# Designing a minibinder against a Rotaria MATH domain-containing protein

The target is a MATH domain-containing protein from Rotaria.

Target sequence: MNQHKETTCPQMTVNFDAQSERQVSIFSPPFYSSPTGYKMCARLYLYGDGNARRTHMSLFFVLMRGLHDSLLQFPFTYKVTFCLFDQSGEQQHIIDSFRPDPKSNSFQKPRCYMNIASGIPKFVSLDKIQQQNNRYIKENTMFIKVMVDFVNLPKTILSYTVSLNPGLPTHCQQRLIQQEIERRVQMQSQKNSTNSVVTTSDNVLISNQLPFDNGNKMN

Starting binder sequence: EVPRLTIEDEDDDGTVELLGAVSFRKDGRTIRNFKVRLSDDDDDDDEDLTPEERAARRERIAERFARFAKESAGLSPDDDGIEVEPVPRR

Predicted starting complex, target first:
Amino acid sequence: MNQHKETTCPQMTVNFDAQSERQVSIFSPPFYSSPTGYKMCARLYLYGDGNARRTHMSLFFVLMRGLHDSLLQFPFTYKVTFCLFDQSGEQQHIIDSFRPDPKSNSFQKPRCYMNIASGIPKFVSLDKIQQQNNRYIKENTMFIKVMVDFVNLPKTILSYTVSLNPGLPTHCQQRLIQQEIERRVQMQSQKNSTNSVVTTSDNVLISNQLPFDNGNKMN
Amino acid sequence: EVPRLTIEDEDDDGTVELLGAVSFRKDGRTIRNFKVRLSDDDDDDDEDLTPEERAARRERIAERFARFAKESAGLSPDDDGIEVEPVPRR
Repeated sequence: MNQHKETTCPQMTVNFDAQSERQVSIFSPPFYSSPTGYKMCARLYLYGDGNARRTHMSLFFVLMRGLHDSLLQFPFTYKVTFCLFDQSGEQQHIIDSFRPDPKSNSFQKPRCYMNIASGIPKFVSLDKIQQQNNRYIKENTMFIKVMVDFVNLPKTILSYTVSLNPGLPTHCQQRLIQQEIERRVQMQSQKNSTNSVVTTSDNVLISNQLPFDNGNKMN
Repeated sequence: EVPRLTIEDEDDDGTVELLGAVSFRKDGRTIRNFKVRLSDDDDDDDEDLTPEERAARRERIAERFARFAKESAGLSPDDDGIEVEPVPRR
């Protein structure tokens, strides 16, 4: 059992009292940036944490200890974005983001099961999610998206595969993947700089001039 | 009264492979969609719902979640500028 063998972090001990007081917060299931990537989860305080208590819903990101952390960069510096979905169809989603502070212990290589959570204490005002005709909670259900932006990761064919329209038939996706592989082989022989595109950022993703001299072929 | 919260992962059965693929959506972005259920005896009283009404509610919620997941995919800036790695194992 994980609880018998894990080193207890001070933050997990503090949260013991919160759970005994009617589930003040909840953790999401873990998710991963890749099969060998960062292990992460979200932590939600419906009625807020700290100075946001009883005024806002708080959302936090948690970096968890993963089996492959020795292969990953720390401190964790990748932008985290939360989205609360507007279920009315009017696309008035609540979206906010933060960039991790590289000096924070929340973003260092985990030494315990979980690092200290860090995020957005005042993510959305409780007034907006408690109103009659509230667009975010319907039938006691709301939807939250967590997005982590790994702009510095090496470009790989898996990134392209993930970005394809999932509604395409499998053979169409395979054909597009094969064409992209061939295109990349040609570009490698030319050594052209490749612009990396960040999907939501106004920043131009700069380049990279790293041909095939690292472990990209080890996937 | 503070409602009880539950965060659910609706993509569990085939998602282990798909989670790896989704991890690099939008040029190195990881995206994870969560359904959060607020459990409250007053608001989620199954005593008043028939099995058919409960099934219909689940279906409506699943449809909204599917739209939510699709809108995440539609946030991609440009299909032509996206780069990916080869499919493992062909």

All structures here are computed, and whether an edit strengthens, weakens or preserves binding is likewise a prediction, not a measurement.

## The helix and the second strand

Per the model, binding after R64Q falls far below that of the parent sequence, the best design so far. In the binder's helix, R64 forms a salt bridge with target E139, hydrogen-bonds to Q87 and lies against F143. Glutamine is shorter and uncharged, so the lost charge pair is a plausible cause, but the mutant has no reliable pose to inspect.

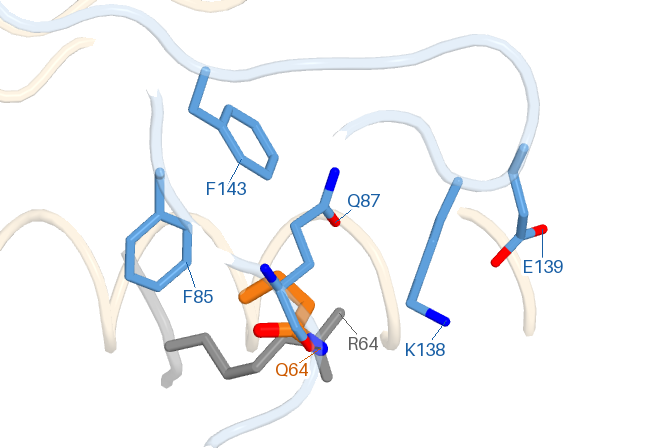
R64Q near target F85, Q87, K138, E139 and F143, with the old side chain gray, the new one orange and target residues blue. In every panel, a dashed line is a polar contact in that particular model; a bond that most other predictions lack is treated as absent in the text.

The next mutant combines R29K and L38T, and the predicted result is a loss relative to the parent sequence. Both sit on the binder's second strand. K29 keeps arginine's contacts with target M147 and D149. T38 retains the backbone pairing with target N140 and adds a hydrogen bond there, but trades L46 for M142 as the pose shifts. A small polar residue may suit this greasy patch poorly, though the edits cannot be separated.

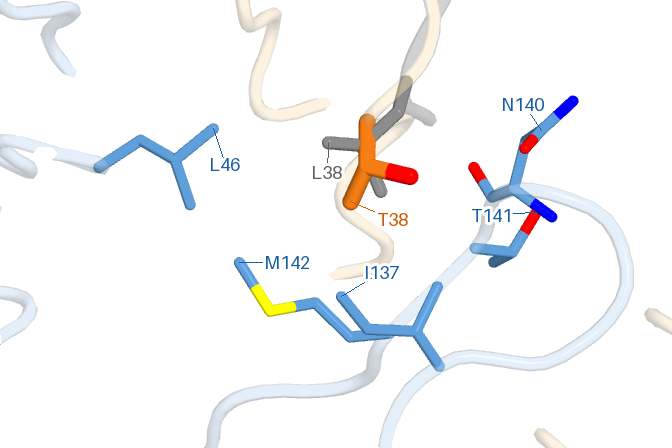
L38T among target L46, I137, N140, T141 and M142.

Carrying F24Y and S72D, the binder is predicted to bind less well and adopts a different pose. On the first strand, F24 rests against target S34, L153 and L158, whereas Y24 finds no lasting partner. In the helix, D72 gains a salt bridge with target K145 and touches F85. An attractive new charge pair evidently does not guarantee a better design.

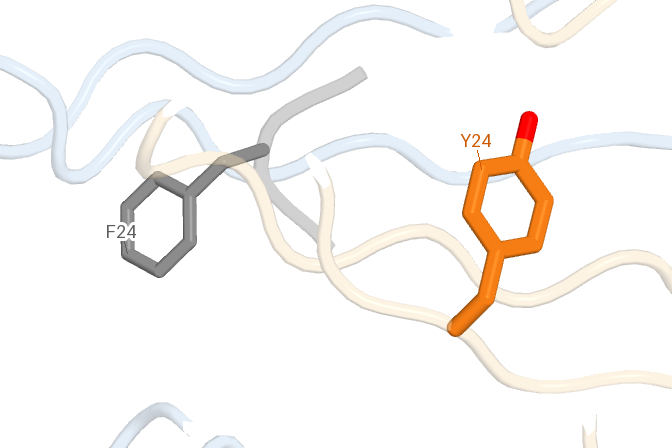
F24Y, with the old binder laid onto the new pose and no target residue near enough to draw.

Modelled binding after K35R and R64Q together is worse than that of the parent sequence. R35, on the second strand, meets target T141 and F143 just as lysine does. Q64 still touches target F143 but loses Q87 and E139, and the pose shifts. The decline is milder than with R64Q alone, which the contacts at position 35 do not explain.

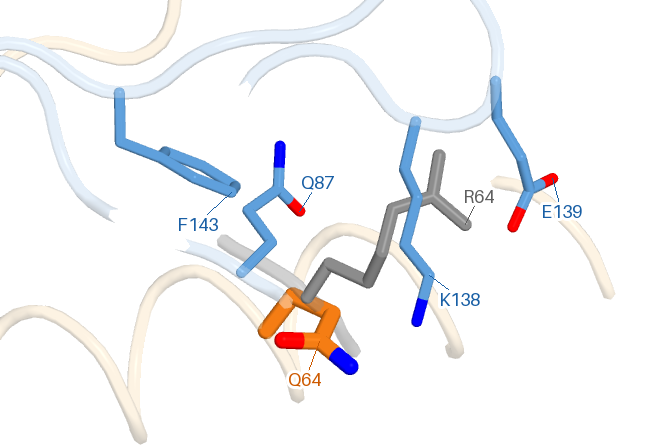
R64Q beside target Q87, K138, E139 and F143.

## The loops and the helix

With P3L and D43E, predicted binding moves downward. P3, in the binder's N-terminal loop, nestles against target L46 and Y47, while L3 makes no persistent contact. Binder L5 also leaves target I26 and L46 in the shifted pose. Loop position 43 only grazes target N140 with either acid. Proline's rigidity may help position the N-terminus, although this pair cannot establish that.

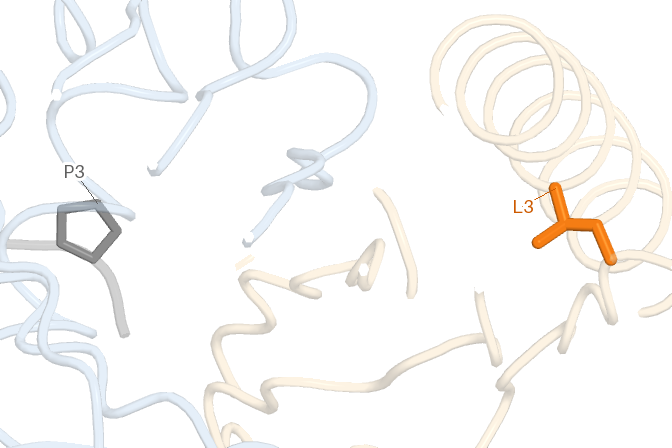
P3L, with the old binder laid onto the new pose and no target residue within drawing range.

For the mutant with R67L and E71K, the computed result is weaker binding. In the helix, E71 lies against target F85 and hydrogen-bonds to H93. K71 gives up both and merely brushes Q91, while L67 loses arginine's faint contact with target Q87. The charge reversal is the more visible suspect, but the pose also moves.

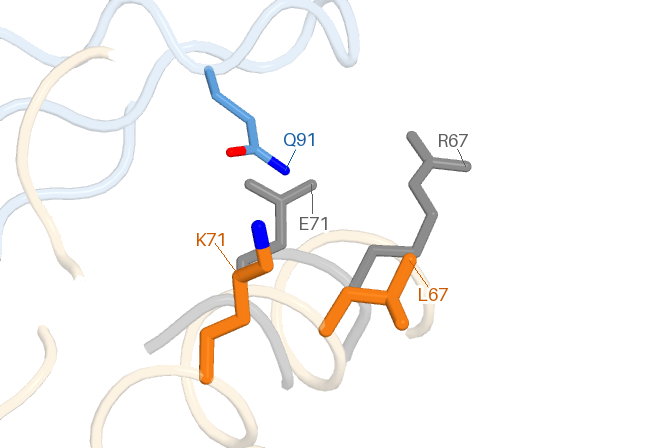
E71K and R67L near target Q91, with the old binder laid onto the new pose.

Carrying R25F and R57H, the binder is expected to be severely impaired, and no dependable pose emerges. In the parent sequence, R25 on the first strand has no consistent target partner, and R57 in the helix only skims target E139. Such sparse contacts do not account for so large a loss.

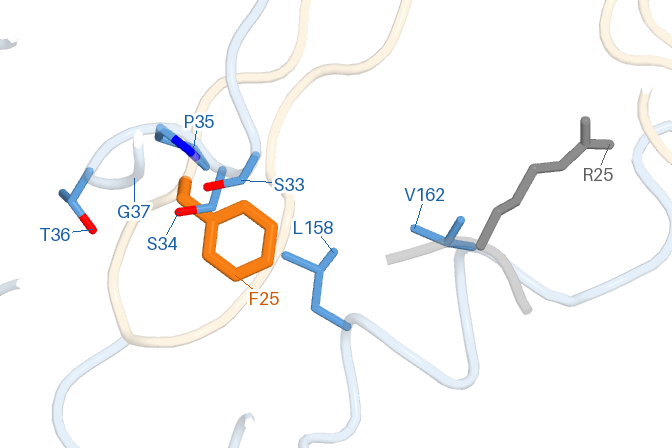
R25F laid onto the earlier design's pose, near target S33, S34, P35, T36, G37, L158 and V162.

## Aromatic residues at the interface

Predicted binding after R25L and F68Y is poorer than that of the parent sequence. Neither arginine nor leucine at position 25 holds on to the target. In the helix, F68 contacts target F85, F143, I144 and K145. Y68, which adds a hydroxyl, keeps the aromatic partners but exchanges I144 and K145 for Q87. The pose is different, and either edit could be responsible.

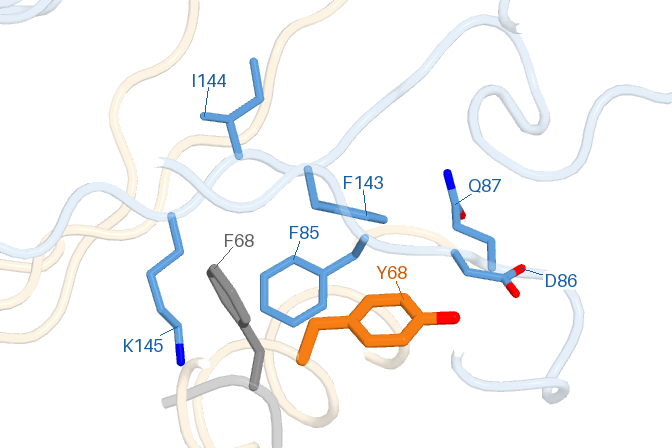
F68Y among target F85, D86, Q87, F143, I144 and K145.

Per the model, F65L lowers binding. This helix position touches target F143 with either side chain, but the pose shifts, pulling binder L5 and I7 away from target I26. A flat aromatic ring probably supports the helix against F143 better than the smaller, branched leucine.

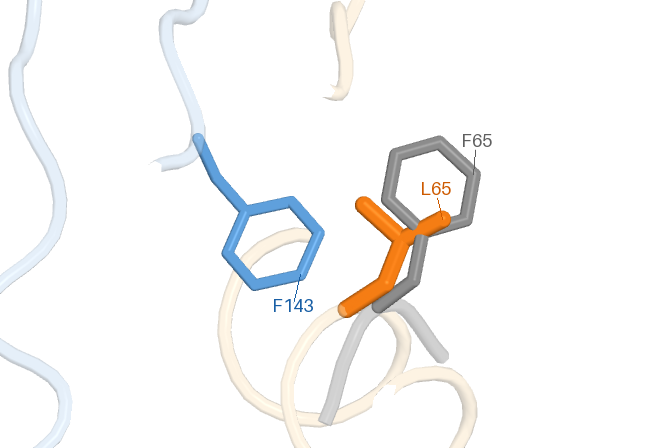
F65L next to target F143.

The F34V mutant shows a large predicted loss and cannot be placed with confidence. F34 sits midway along the second strand, pairing its backbone with target I144 while its ring contacts S28, P29, F31 and V146. Valine favors strands but has much less reach, so it likely leaves this largely nonpolar site underfilled.

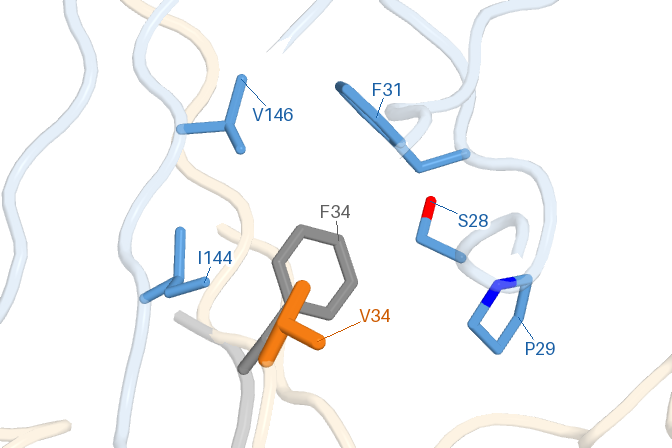
F34V amid target S28, P29, F31, I144 and V146.

## Where strand and helix meet the target

Carrying N33L and F68Y, the binder is predicted to bind better, and this mutant becomes the parent sequence. On the second strand, N33 hydrogen-bonds to target K145, whereas L33 leans on both K145 and F85. Lysine's long hydrocarbon stem can make a good partner for leucine. Y68 again meets target F85, Q87 and F143, and the shifted pose lets binder R29 form a salt bridge with target D149. Since F68Y also appears in a losing pair, N33L is the tempting explanation, but it is not tested alone.

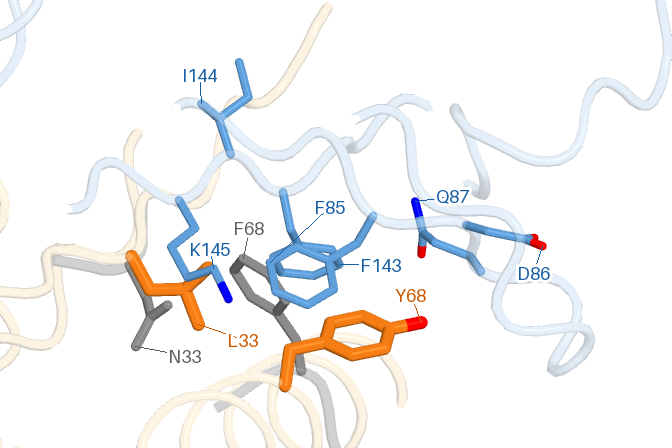
F68Y and N33L beside target F85, D86, Q87, F143, I144 and K145.

Computed binding after R37Q and D43E is on par with that of the parent sequence, so neither edit is kept. R37, on the second strand, is only loosely associated with target N140 and T141, and Q37 hydrogen-bonds to T141. Loop position 43 stays clear of the target. The added bond brings no evident benefit, perhaps because water competes for it.

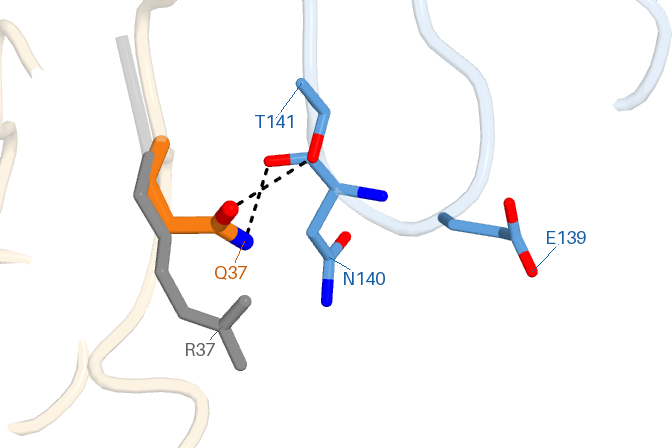
R37Q near target E139, N140 and T141.

After L33A, modelled binding drops sharply, leaving no trustworthy pose. Alanine's methyl group is presumably too short to span target F85 and K145 as leucine does. This single edit shows that the current design depends on the side chain at position 33, although it does not compare leucine with the original asparagine.

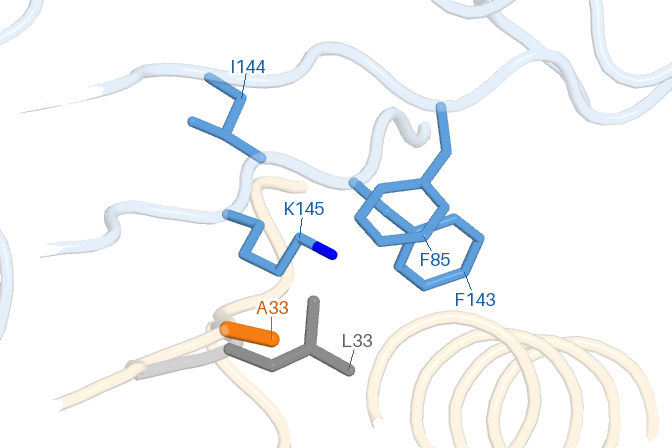
L33A facing target F85, F143, I144 and K145.

For Y68L, the prediction is a loss relative to the parent sequence. L68 still touches target F85 and F143 but no longer reaches Q87, and the pose shifts. As at binder position 65, hydrophobicity alone seems insufficient, and a broad ring appears to suit these aromatic partners better.

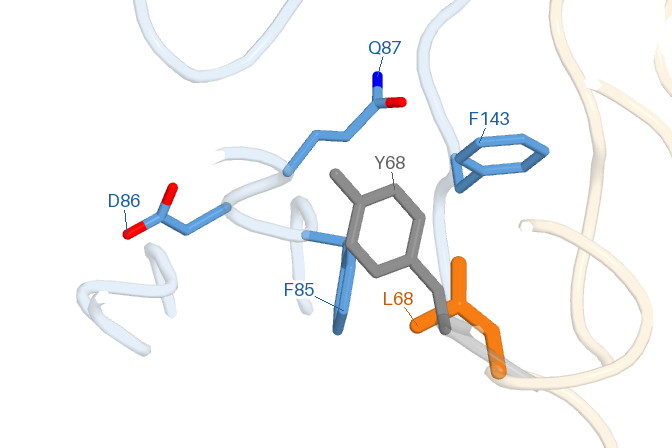
Y68L against target F85, D86, Q87 and F143.

## The region around the target's proline loop

Carrying R32Q, the binder improves in predicted binding, and the edit joins N33L and F68Y in the parent sequence. Both residues at this second-strand position contact target F31 and pair with the V146 backbone. Arginine hydrogen-bonds to the backbone of target P30, while glutamine bonds to S28 and the backbone of P29. Its shorter amide, both donor and acceptor, may fit this loop more closely. As the pose adjusts, binder A21 gains contact with target P29 and binder V36 with target I26.

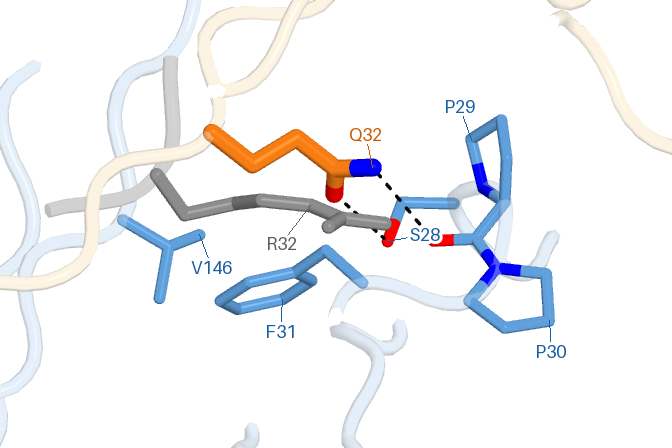
R32Q near target S28, P29, P30, F31 and V146, with the old binder laid onto the new pose.

Expected binding after T30S and G81S is worse than that of the parent sequence. On the second strand, T30 touches target F31, S33 and F150. S30 preserves the backbone pairing with target V148 and the F150 contact but loses the others in a shifted pose. Threonine's methyl group may be useful filling here. Position 81 stays off the target, though replacing glycine could alter its loop.

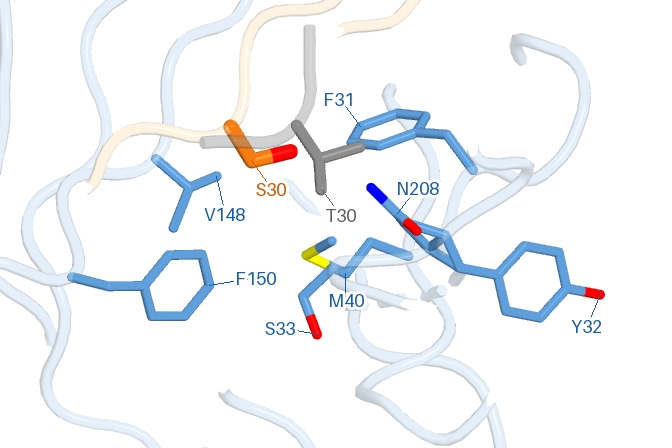
T30S among target F31, Y32, S33, M40, V148, F150 and N208.

Per the model, binding after L5Q and L33R moves steeply downward. Loop position 5 is now marginal, grazing target T13 as leucine and F27 as glutamine. R33 loses target F85 and places a positive charge beside K145, and the pose shifts. Repulsion and lost packing are likely contributors, consistent with L33A, although L5Q may share the blame.

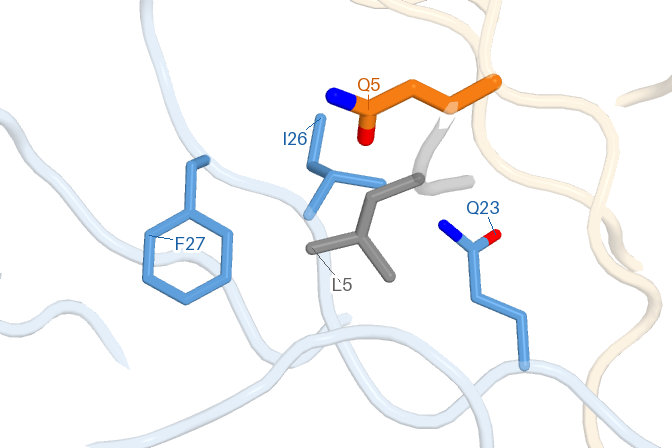
L5Q near target Q23, I26 and F27, with the old binder laid onto the new pose.

## What the target asks of a binder

The best design carries R32Q, N33L and F68Y. It has a confidently modelled interface and is predicted to bind far better than the starting binder.

Final sequence: EVPRLTIEDEDDDGTVELLGAVSFRKDGRTIQLFKVRLSDDDDDDDEDLTPEERAARRERIAERFARYAKESAGLSPDDDGIEVEPVPRR

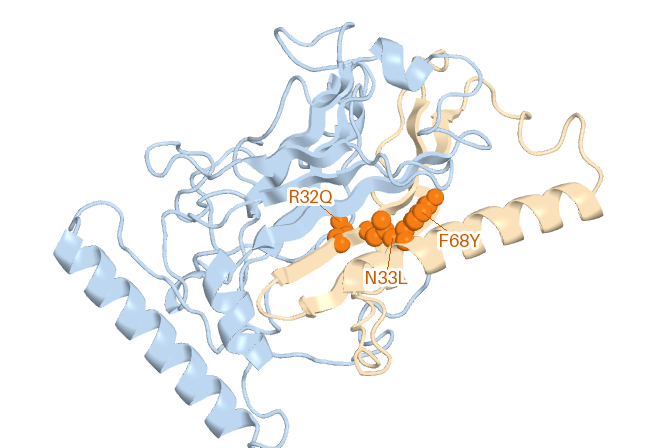
The whole final complex, with the target pale blue, the binder pale orange and the side chains that differ from the start as orange spheres.

The predictions favor a binder strand that pairs its backbone with the target's N140 to F150 stretch. Along it, they favor a neutral amide at position 32 for target S28 and P29, leucine at 33 across target F85 and K145, and a large aromatic residue at 34 near target I144. Threonine at 30 and leucine at 38 also look worth keeping, though that evidence comes from paired edits.

In the helix, the predictions favor arginine at 64 opposite target E139 and Q87, with aromatic rings at 65 and 68 against target F143. They argue against shrinking positions 33, 34, 65 or 68, removing the charge at 64 and, less directly, placing a positive charge beside target K145. New polar contacts do not reliably help, and are best sought where they leave this packing intact.